# Mutations in a nanobody against an MmcQ/YjbR family protein

The target is an MmcQ/YjbR family DNA-binding protein from Budviciaceae: MDKQDCIKYCLTQVGSVHDYQPLWEADRVKVGGKIFAILSDLNGRPCISLKCSPALAERLRDEYQDIIPGYHLNKALWNTLFLDGTLEGTLIKNMIDISYQEVRALLPAYVKKSLAAGESSKAIQ

The starting binder is a nanobody (VHH) of 115 residues: QLQLVESGGGLVQAGGSMRLSCAASRNVFLSVAGWHRQAPGKQRELVAKIFDDKTSYADSVKGRFTISRDNTKNTVYLQMNSLKVEDTAVYYCAAFNFRTLDDYWGQGTQVTVSS

Structure prediction before any mutation:
């Protein structure tokens, strides 16, 4: 998956919104105003940065050389995944899903209720 | 709450110089900061940024504008030289905090370049 494929997959998540941060030169995807995916370049390599539990983050770094601690981010919670290496698209999608759910879970209750209502409306259509 | 405060704007004749300052309201300043401008009826555009001591500029201001920062004062500057009437705009300081993942904007300062 390249960066555009990742953005497209991120945008399948309910309430996801994409913007671009010129200061960072990064594409970002948010839910409820909070970032769950960051698409950028590190040393010329395309990458996605995603949130997960500290235990999972450590296991992924141990298993995959293309997964490193989140660059400039909270390294306990964020990993950076290089997109030009050997990481499978299924793994990248799973990590996007995890990041989305981790960030969504921390949103205020009224925001989570609004997202749930949006899911019900789309499911009816 | 972190806020950005711009200062140094005003009226200047074409060919003149002006320096804008941007200070954080709390002693938490980011490694990534920049200046945007918005002329009447135009979209806001990034004119200069500084990230990890690397600088970049819009083509329209290269060689005339210089971004710098003073980490001891938690302040970012925009030195504007050889000003043109087309540089007339509201100038906004912006920053991004990598720890909180929050964007910050100043309220803007007017720069008017008269011919």
């Amino acid at each position: 998956m390249d960066k555009q494929d990742c953005i497209k997959y991120c945008l399948t998540q309910v309430g996801s919104v994409h913007d671009y941060q010129p200061l960072w030169e990064a594409d970002r995807v948010k839910v409820g105003g909070k970032i769950f995916a960051i698409l950028s370049d590190l040393n010329g390599r395309p990458c996605i940065s995603l949130k997960c539990s500290p235990a999972l983050a450590e296991r992924l770094r141990d298993e995959y050389q293309d997964i490193i601690p989140g660059y400039h981010l909270n390294k306990a919670l964020w990993n950076t995944l290089f997109l030009d290496g050997t990481l499978e698209g299924t793994l990248i999608k799973n990590m996007i899903d995890i990041s989305y759910q981790e960030v969504r879970a921390l949103l205020p209750a009224y925001v989570k209720k609004s997202l749930a209502a949006g899911e019900s409306s789309k499911a009816i259509q | 709450q972190l806020q950005l405060v711009e200062s140094g704007g005003g009226l200047v004749q074409a060919g003149g110089s002006m320096r804008l300052s941007c200070a954080a309201s709390r002693n938490v300043f980011l490694s990534v900061a920049g200046w945007h401008r918005q002329a009447p009826g135009k979209q806001r555009e990034l004119v200069a940024k500084i990230f990890d001591d690397k600088t970049s500029y819009a083509d329209s201001v290269k060689g005339r504008f210089t971004i710098s920062r003073d980490n001891t004062k938690n302040t970012v500057y925009l030195q504007m030289n050889s000003l043109k009437v087309e540089d007339t705009a509201v100038y906004y300081c912006a920053a991004f905090n990598f720890r909180t993942l929050d964007d910050y904007w100043g309220q803007g300062t007017q720069v008017t370049v008269s011919s």

The target site combines strand residues Q21, E25, R28, K30, K34, I35, I38 and W78 with loop residues P22, L23, W24, H72 and L73, placing hydrophobic surfaces beside charged groups. Numbering is sequential along each chain and follows no antibody scheme. All structures and outcomes are computed predictions, untested by experiment.

## Round 1: L30→H

Modeling suggests that, with L30→H, the binder roughly retains its affinity. Neither leucine nor histidine at this CDR1 position makes lasting contact with the target, although binder framework residue H36 now rests against target L23. The starting design remains the running best.

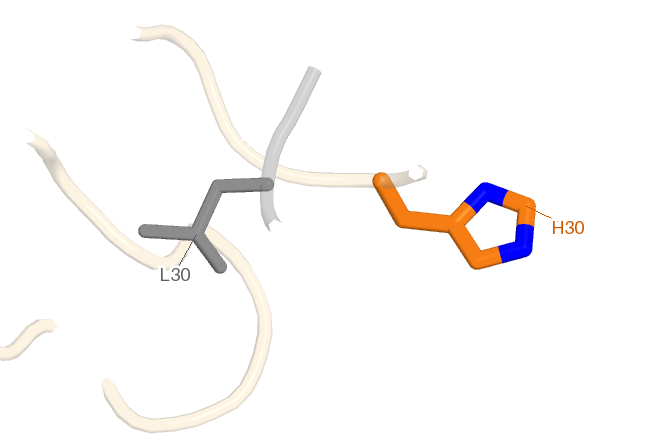
L30→H, with the old side chain gray and the new one orange; target residues, blue in close-ups, are here too distant to be drawn. The close-ups each come from a single predicted structure, whose polar contacts are dashed; the discussion ignores those that don't recur across predictions.

## Round 2: F51→M, D52→G and F98→L

Together, F51→M, D52→G and F98→L produce much weaker predicted binding. Beforehand, all three converge on target H72: in CDR2, F51 lies against it and D52 hydrogen-bonds to it, while F98 in CDR3 touches both it and target W24. The variant cannot be placed reliably and is dropped, with no single mutation identifiable as the cause.

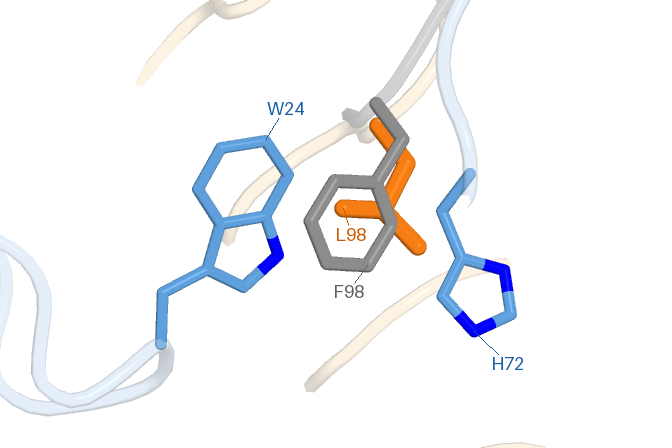
F98→L with target W24 and H72.

## Round 3: L101→Y

For L101→Y, the prediction is sharply reduced binding. The CDR3 leucine sits against target I35 and W78, whereas the tyrosine variant has no well-defined binding mode. A larger, rigid ring with a polar tip may fit this hydrophobic patch poorly, and leucine stays.

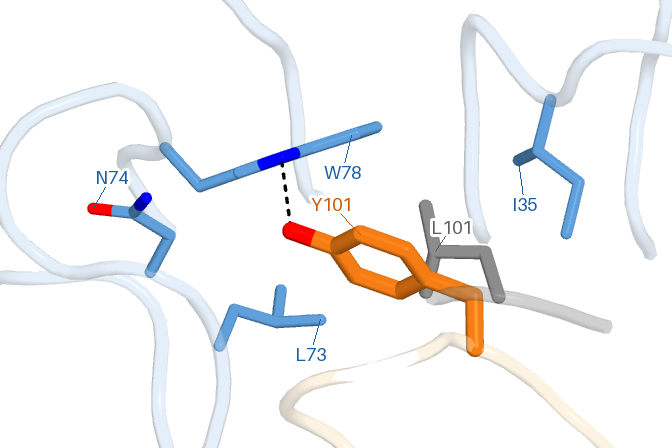
L101→Y with target I35, L73, N74 and W78.

## Round 4: S56→G

With S56→G, binding is expected to increase greatly relative to the running best. Neither residue at this CDR2 position steadily touches the target. Elsewhere, binder V32 and F51 gain contact with target W24, while binder L101 loses contact with target I35. The benefit appears indirect, perhaps because glycine's backbone freedom lets CDR2 settle differently. G56 is carried forward.

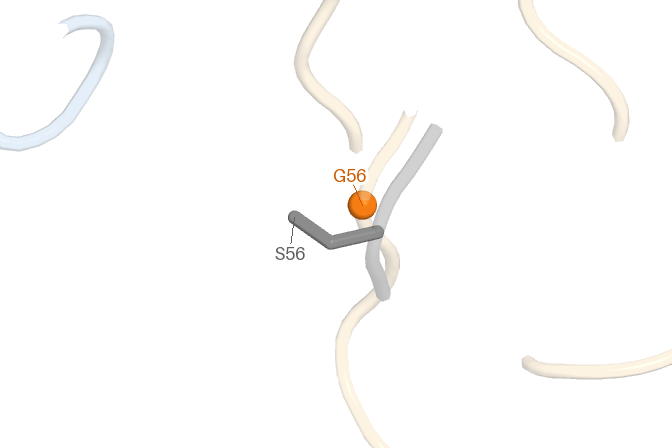
S56→G, with no target residue near enough to draw.

## Round 5: D103→E

Modeling suggests that D103→E costs the binder much of its affinity. The CDR3 aspartate forms a hydrogen bond with target Q21 and a salt bridge with target R28, but the glutamate variant yields no dependable complex. Since the charge is preserved, the extra methylene probably misplaces the carboxylate. Aspartate is retained.

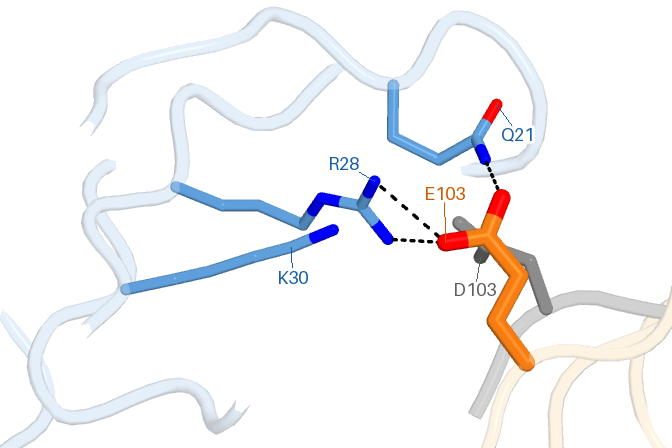
D103→E with target Q21, R28 and K30.

## Round 6: V28→T

What V28→T produces is tighter predicted binding. This CDR1 position has no persistent target contact before or after, and binder K49 stops packing against target E25. The contacts do not explain the gain. T28 joins G56 in the running best.

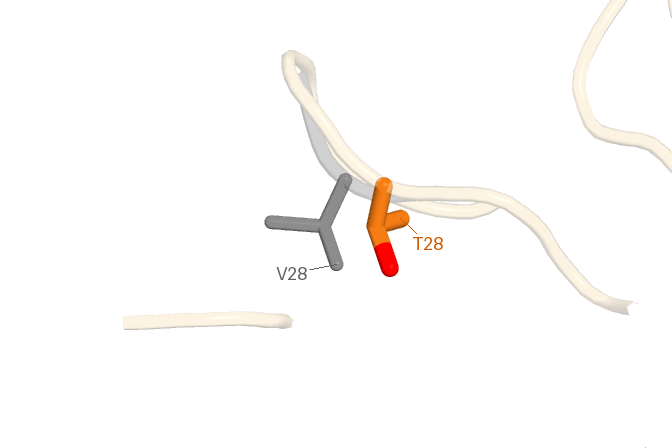
V28→T, with no target residue within drawing range.

## Round 7: V32→Y, F96→V and L101→Y

For V32→Y, F96→V and L101→Y combined, the prediction is a large loss of binding. In the running best, binder V32 meets target L23 and W24, binder F96 covers target Q21, W24 and I35, and binder L101 touches target W78 and, once again, I35. The variant's placement is uncertain, and it is discarded. L101→Y is unfavorable alone in round 3, but the share of each mutation here is unknown.

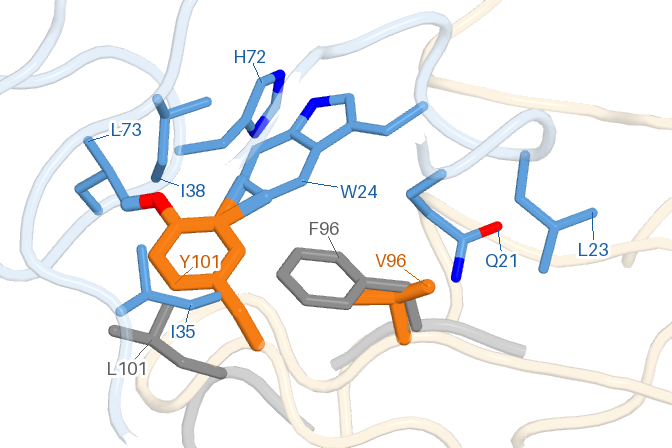
L101→Y and F96→V with target Q21, L23, W24, I35, I38, H72 and L73.

## Round 8: F98→L

With F98→L alone, binding is expected to fall far below that of the running best. Phenylalanine spans target W24, H72 and L73, whereas leucine reaches only W24 and H72. Binder F51 also loses target Y71, while binder K49 regains its packing against target E25. The smaller side chain seems to cover these loops less well in this background, and the mutation is not kept.

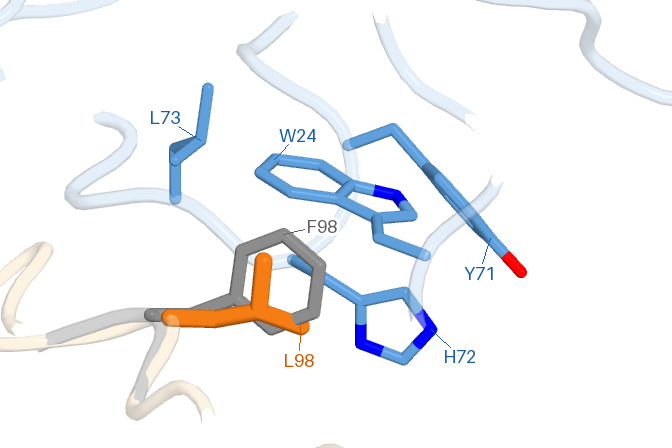
F98→L with target W24, Y71, H72 and L73.

## Round 9: D103→E

Modeling suggests that D103→E, now in the design carrying T28, again lowers affinity sharply. Aspartate's links to target Q21 and R28 give way to a complex that cannot be modeled with confidence. The repeat supports the inference that side-chain length matters here, and the running best stands.

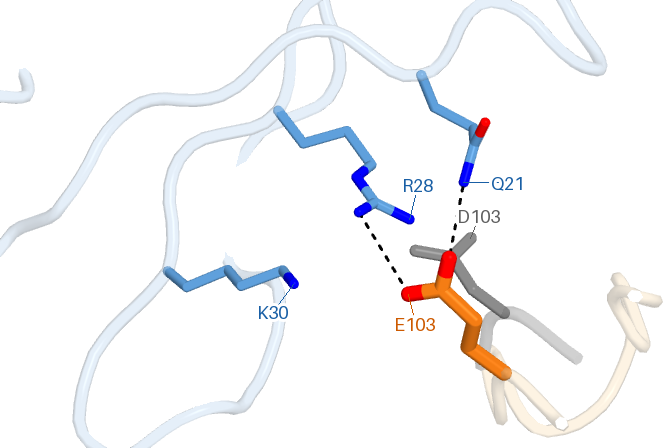
D103→E beside target Q21, R28 and K30.

## Round 10: D103→K

D103→K produces far weaker predicted binding. It removes the carboxylate that engages target Q21 and R28, and no reliable arrangement emerges. Repulsion between lysine and target R28 is plausible, although the glutamate results suggest that charge is only part of the requirement. The variant is dropped.

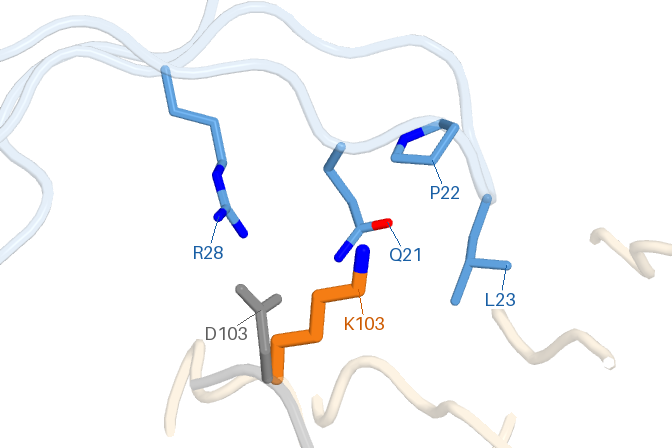
D103→K laid onto the earlier design's pose, with target Q21, P22, L23 and R28.

## Round 11: F98→Y

For F98→Y, the prediction is greatly reduced binding. Tyrosine keeps phenylalanine's contacts with target W24, H72 and L73, and binder K49 gains packing against target E25. However, binder V32, F51 and F96 lose touch with target W24, Y71 and Q21, respectively. Accommodating the hydroxyl may shift the surrounding interface, and tyrosine is not adopted.

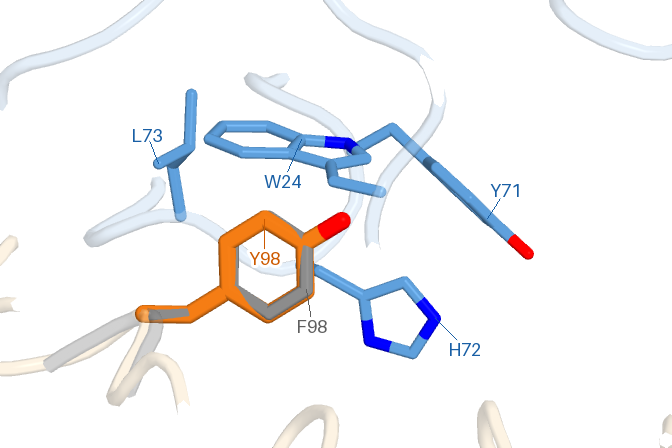
F98→Y with target W24, Y71, H72 and L73.

## Round 12: F96→Y, L101→A and D103→E

With F96→Y, L101→A and D103→E, binding is expected to decrease steeply relative to the running best. The original CDR3 residues collectively engage target Q21, W24, R28, I35 and W78; the variant has no trustworthy placement and is set aside. D103→E could account for the loss by itself, so little follows about the other mutations.

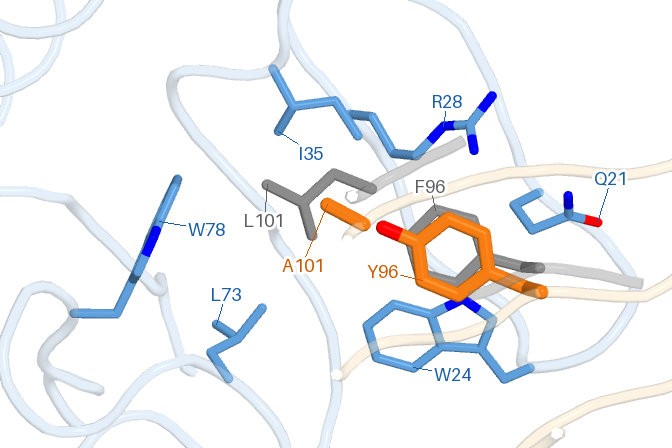
F96→Y and L101→A laid onto the earlier design's pose, with target Q21, W24, R28, I35, L73 and W78.

## Round 13: R99→Q

Modeling suggests that R99→Q leaves affinity about level. Although the position lies in CDR3, neither side chain holds a contact with the target, which may be why the charge seems dispensable. Binder F51 loses target Y71 without evident cost. The running best keeps arginine.

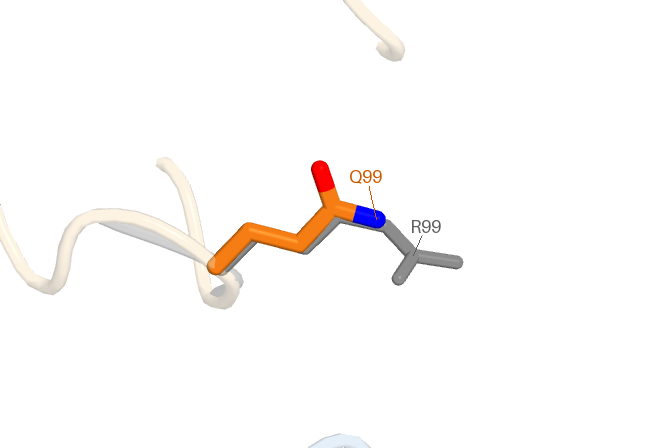
R99→Q, with no target residue close enough to show.

## Round 14: V32→F

What V32→F produces is much weaker predicted binding. Like valine, phenylalanine at this CDR1 position touches target L23 and W24. However, binder K49 loses its hydrogen bond to the backbone of target P22, and binder F51 parts from target W24. The ring probably crowds its neighbors, and valine stays.

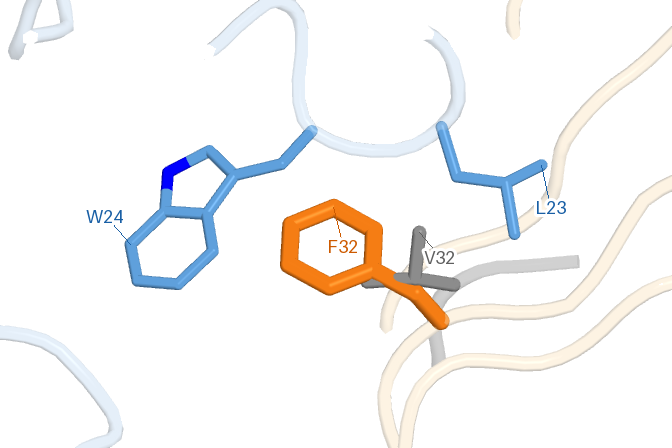
V32→F with target L23 and W24.

## Round 15: A33→V, D52→E and F98→L

For A33→V, D52→E and F98→L together, the prediction is enhanced binding, and all three are carried forward. Binder residue 33 only grazes target L23, as alanine or valine. E52 brushes target H72 without aspartate's hydrogen bond, and L98 keeps target W24 but gives up H72 and L73. Elsewhere, binder K49 gains a hydrogen bond to the backbone of target L23, binder L101 reaches target I38, and binder F51 loses target Y71.

Because F98→L alone is strongly unfavorable on the same background in round 8, A33→V, D52→E or both appear to change its effect, perhaps by reseating the binder. Their contributions cannot be separated.

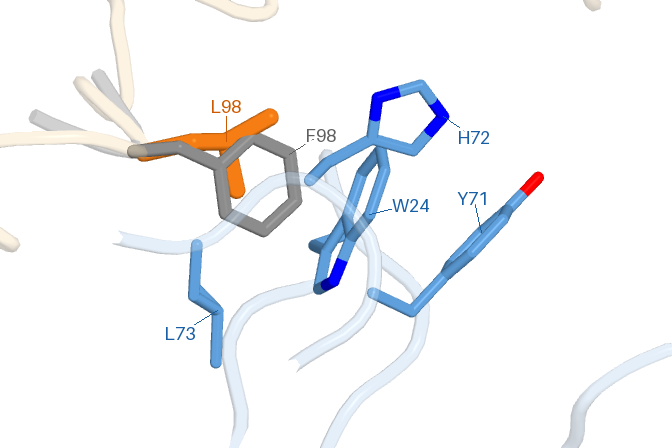
F98→L beside target W24, Y71, H72 and L73.

## Round 16: D103→Y

With D103→Y, binding is expected to drop far below that of the running best. Aspartate now forms salt bridges with target R28 and K30 alongside its hydrogen bond to target Q21. A bulky, neutral ring cannot supply that charge pairing, which may explain why the variant finds no clear binding mode. Aspartate is kept.

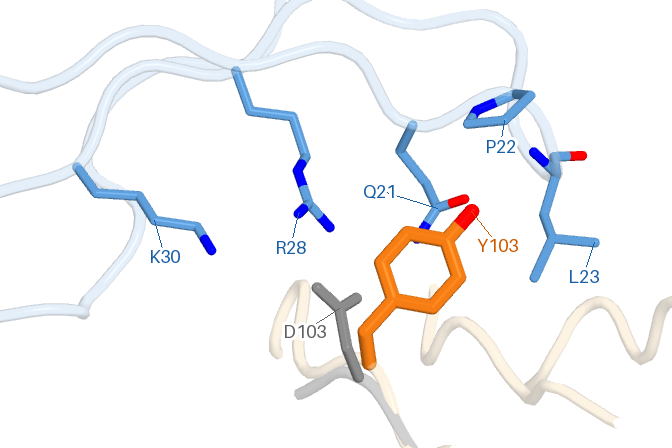
D103→Y laid onto the earlier design's pose, with target Q21, P22, L23, R28 and K30.

## The final design

The best design overall comes from round 15 and carries V28→T, A33→V, D52→E, S56→G and F98→L. It is predicted to bind far better than the start, and its interface is modeled with confidence.

Final sequence: QLQLVESGGGLVQAGGSMRLSCAASRNTFLSVVGWHRQAPGKQRELVAKIFEDKTGYADSVKGRFTISRDNTKNTVYLQMNSLKVEDTAVYYCAAFNLRTLDDYWGQGTQVTVSS

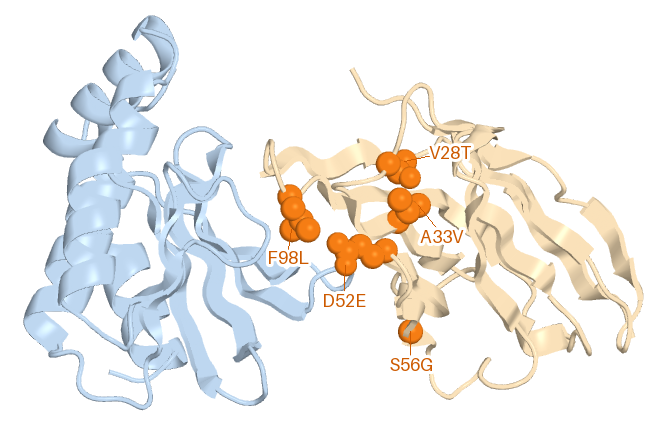
The whole final complex, with the target pale blue, the binder pale orange and side chains that differ from the start as orange spheres.

## What the predictions favor

The clearest preference is for aspartate at binder position 103, a short acidic side chain facing target Q21, R28 and K30. Binder K49 provides the opposite charge for target E25 and hydrogen-bonds to the backbone of target L23, while binder framework residues H36 and L46 rest on target L23 and P22. Positions 36, 46 and 49 are never varied, so their value is inferred from contacts alone.

The predictions also favor closely fitted hydrophobic side chains. Binder V32, F51, F96 and L98 gather around target W24, and binder L101 covers target I35, I38 and W78. Small valine suits position 32 and leucine suits 101, while the phenylalanines at 51 and 96 are changed only in combinations. Position 98 prefers phenylalanine to leucine as a single change, with leucine favored only alongside V33 and E52. Away from direct contact, binder G56 and T28 each improve predicted binding.

On the binder, the predictions argue against glutamate, lysine or tyrosine at 103, phenylalanine at 32, and tyrosine at 98 or 101.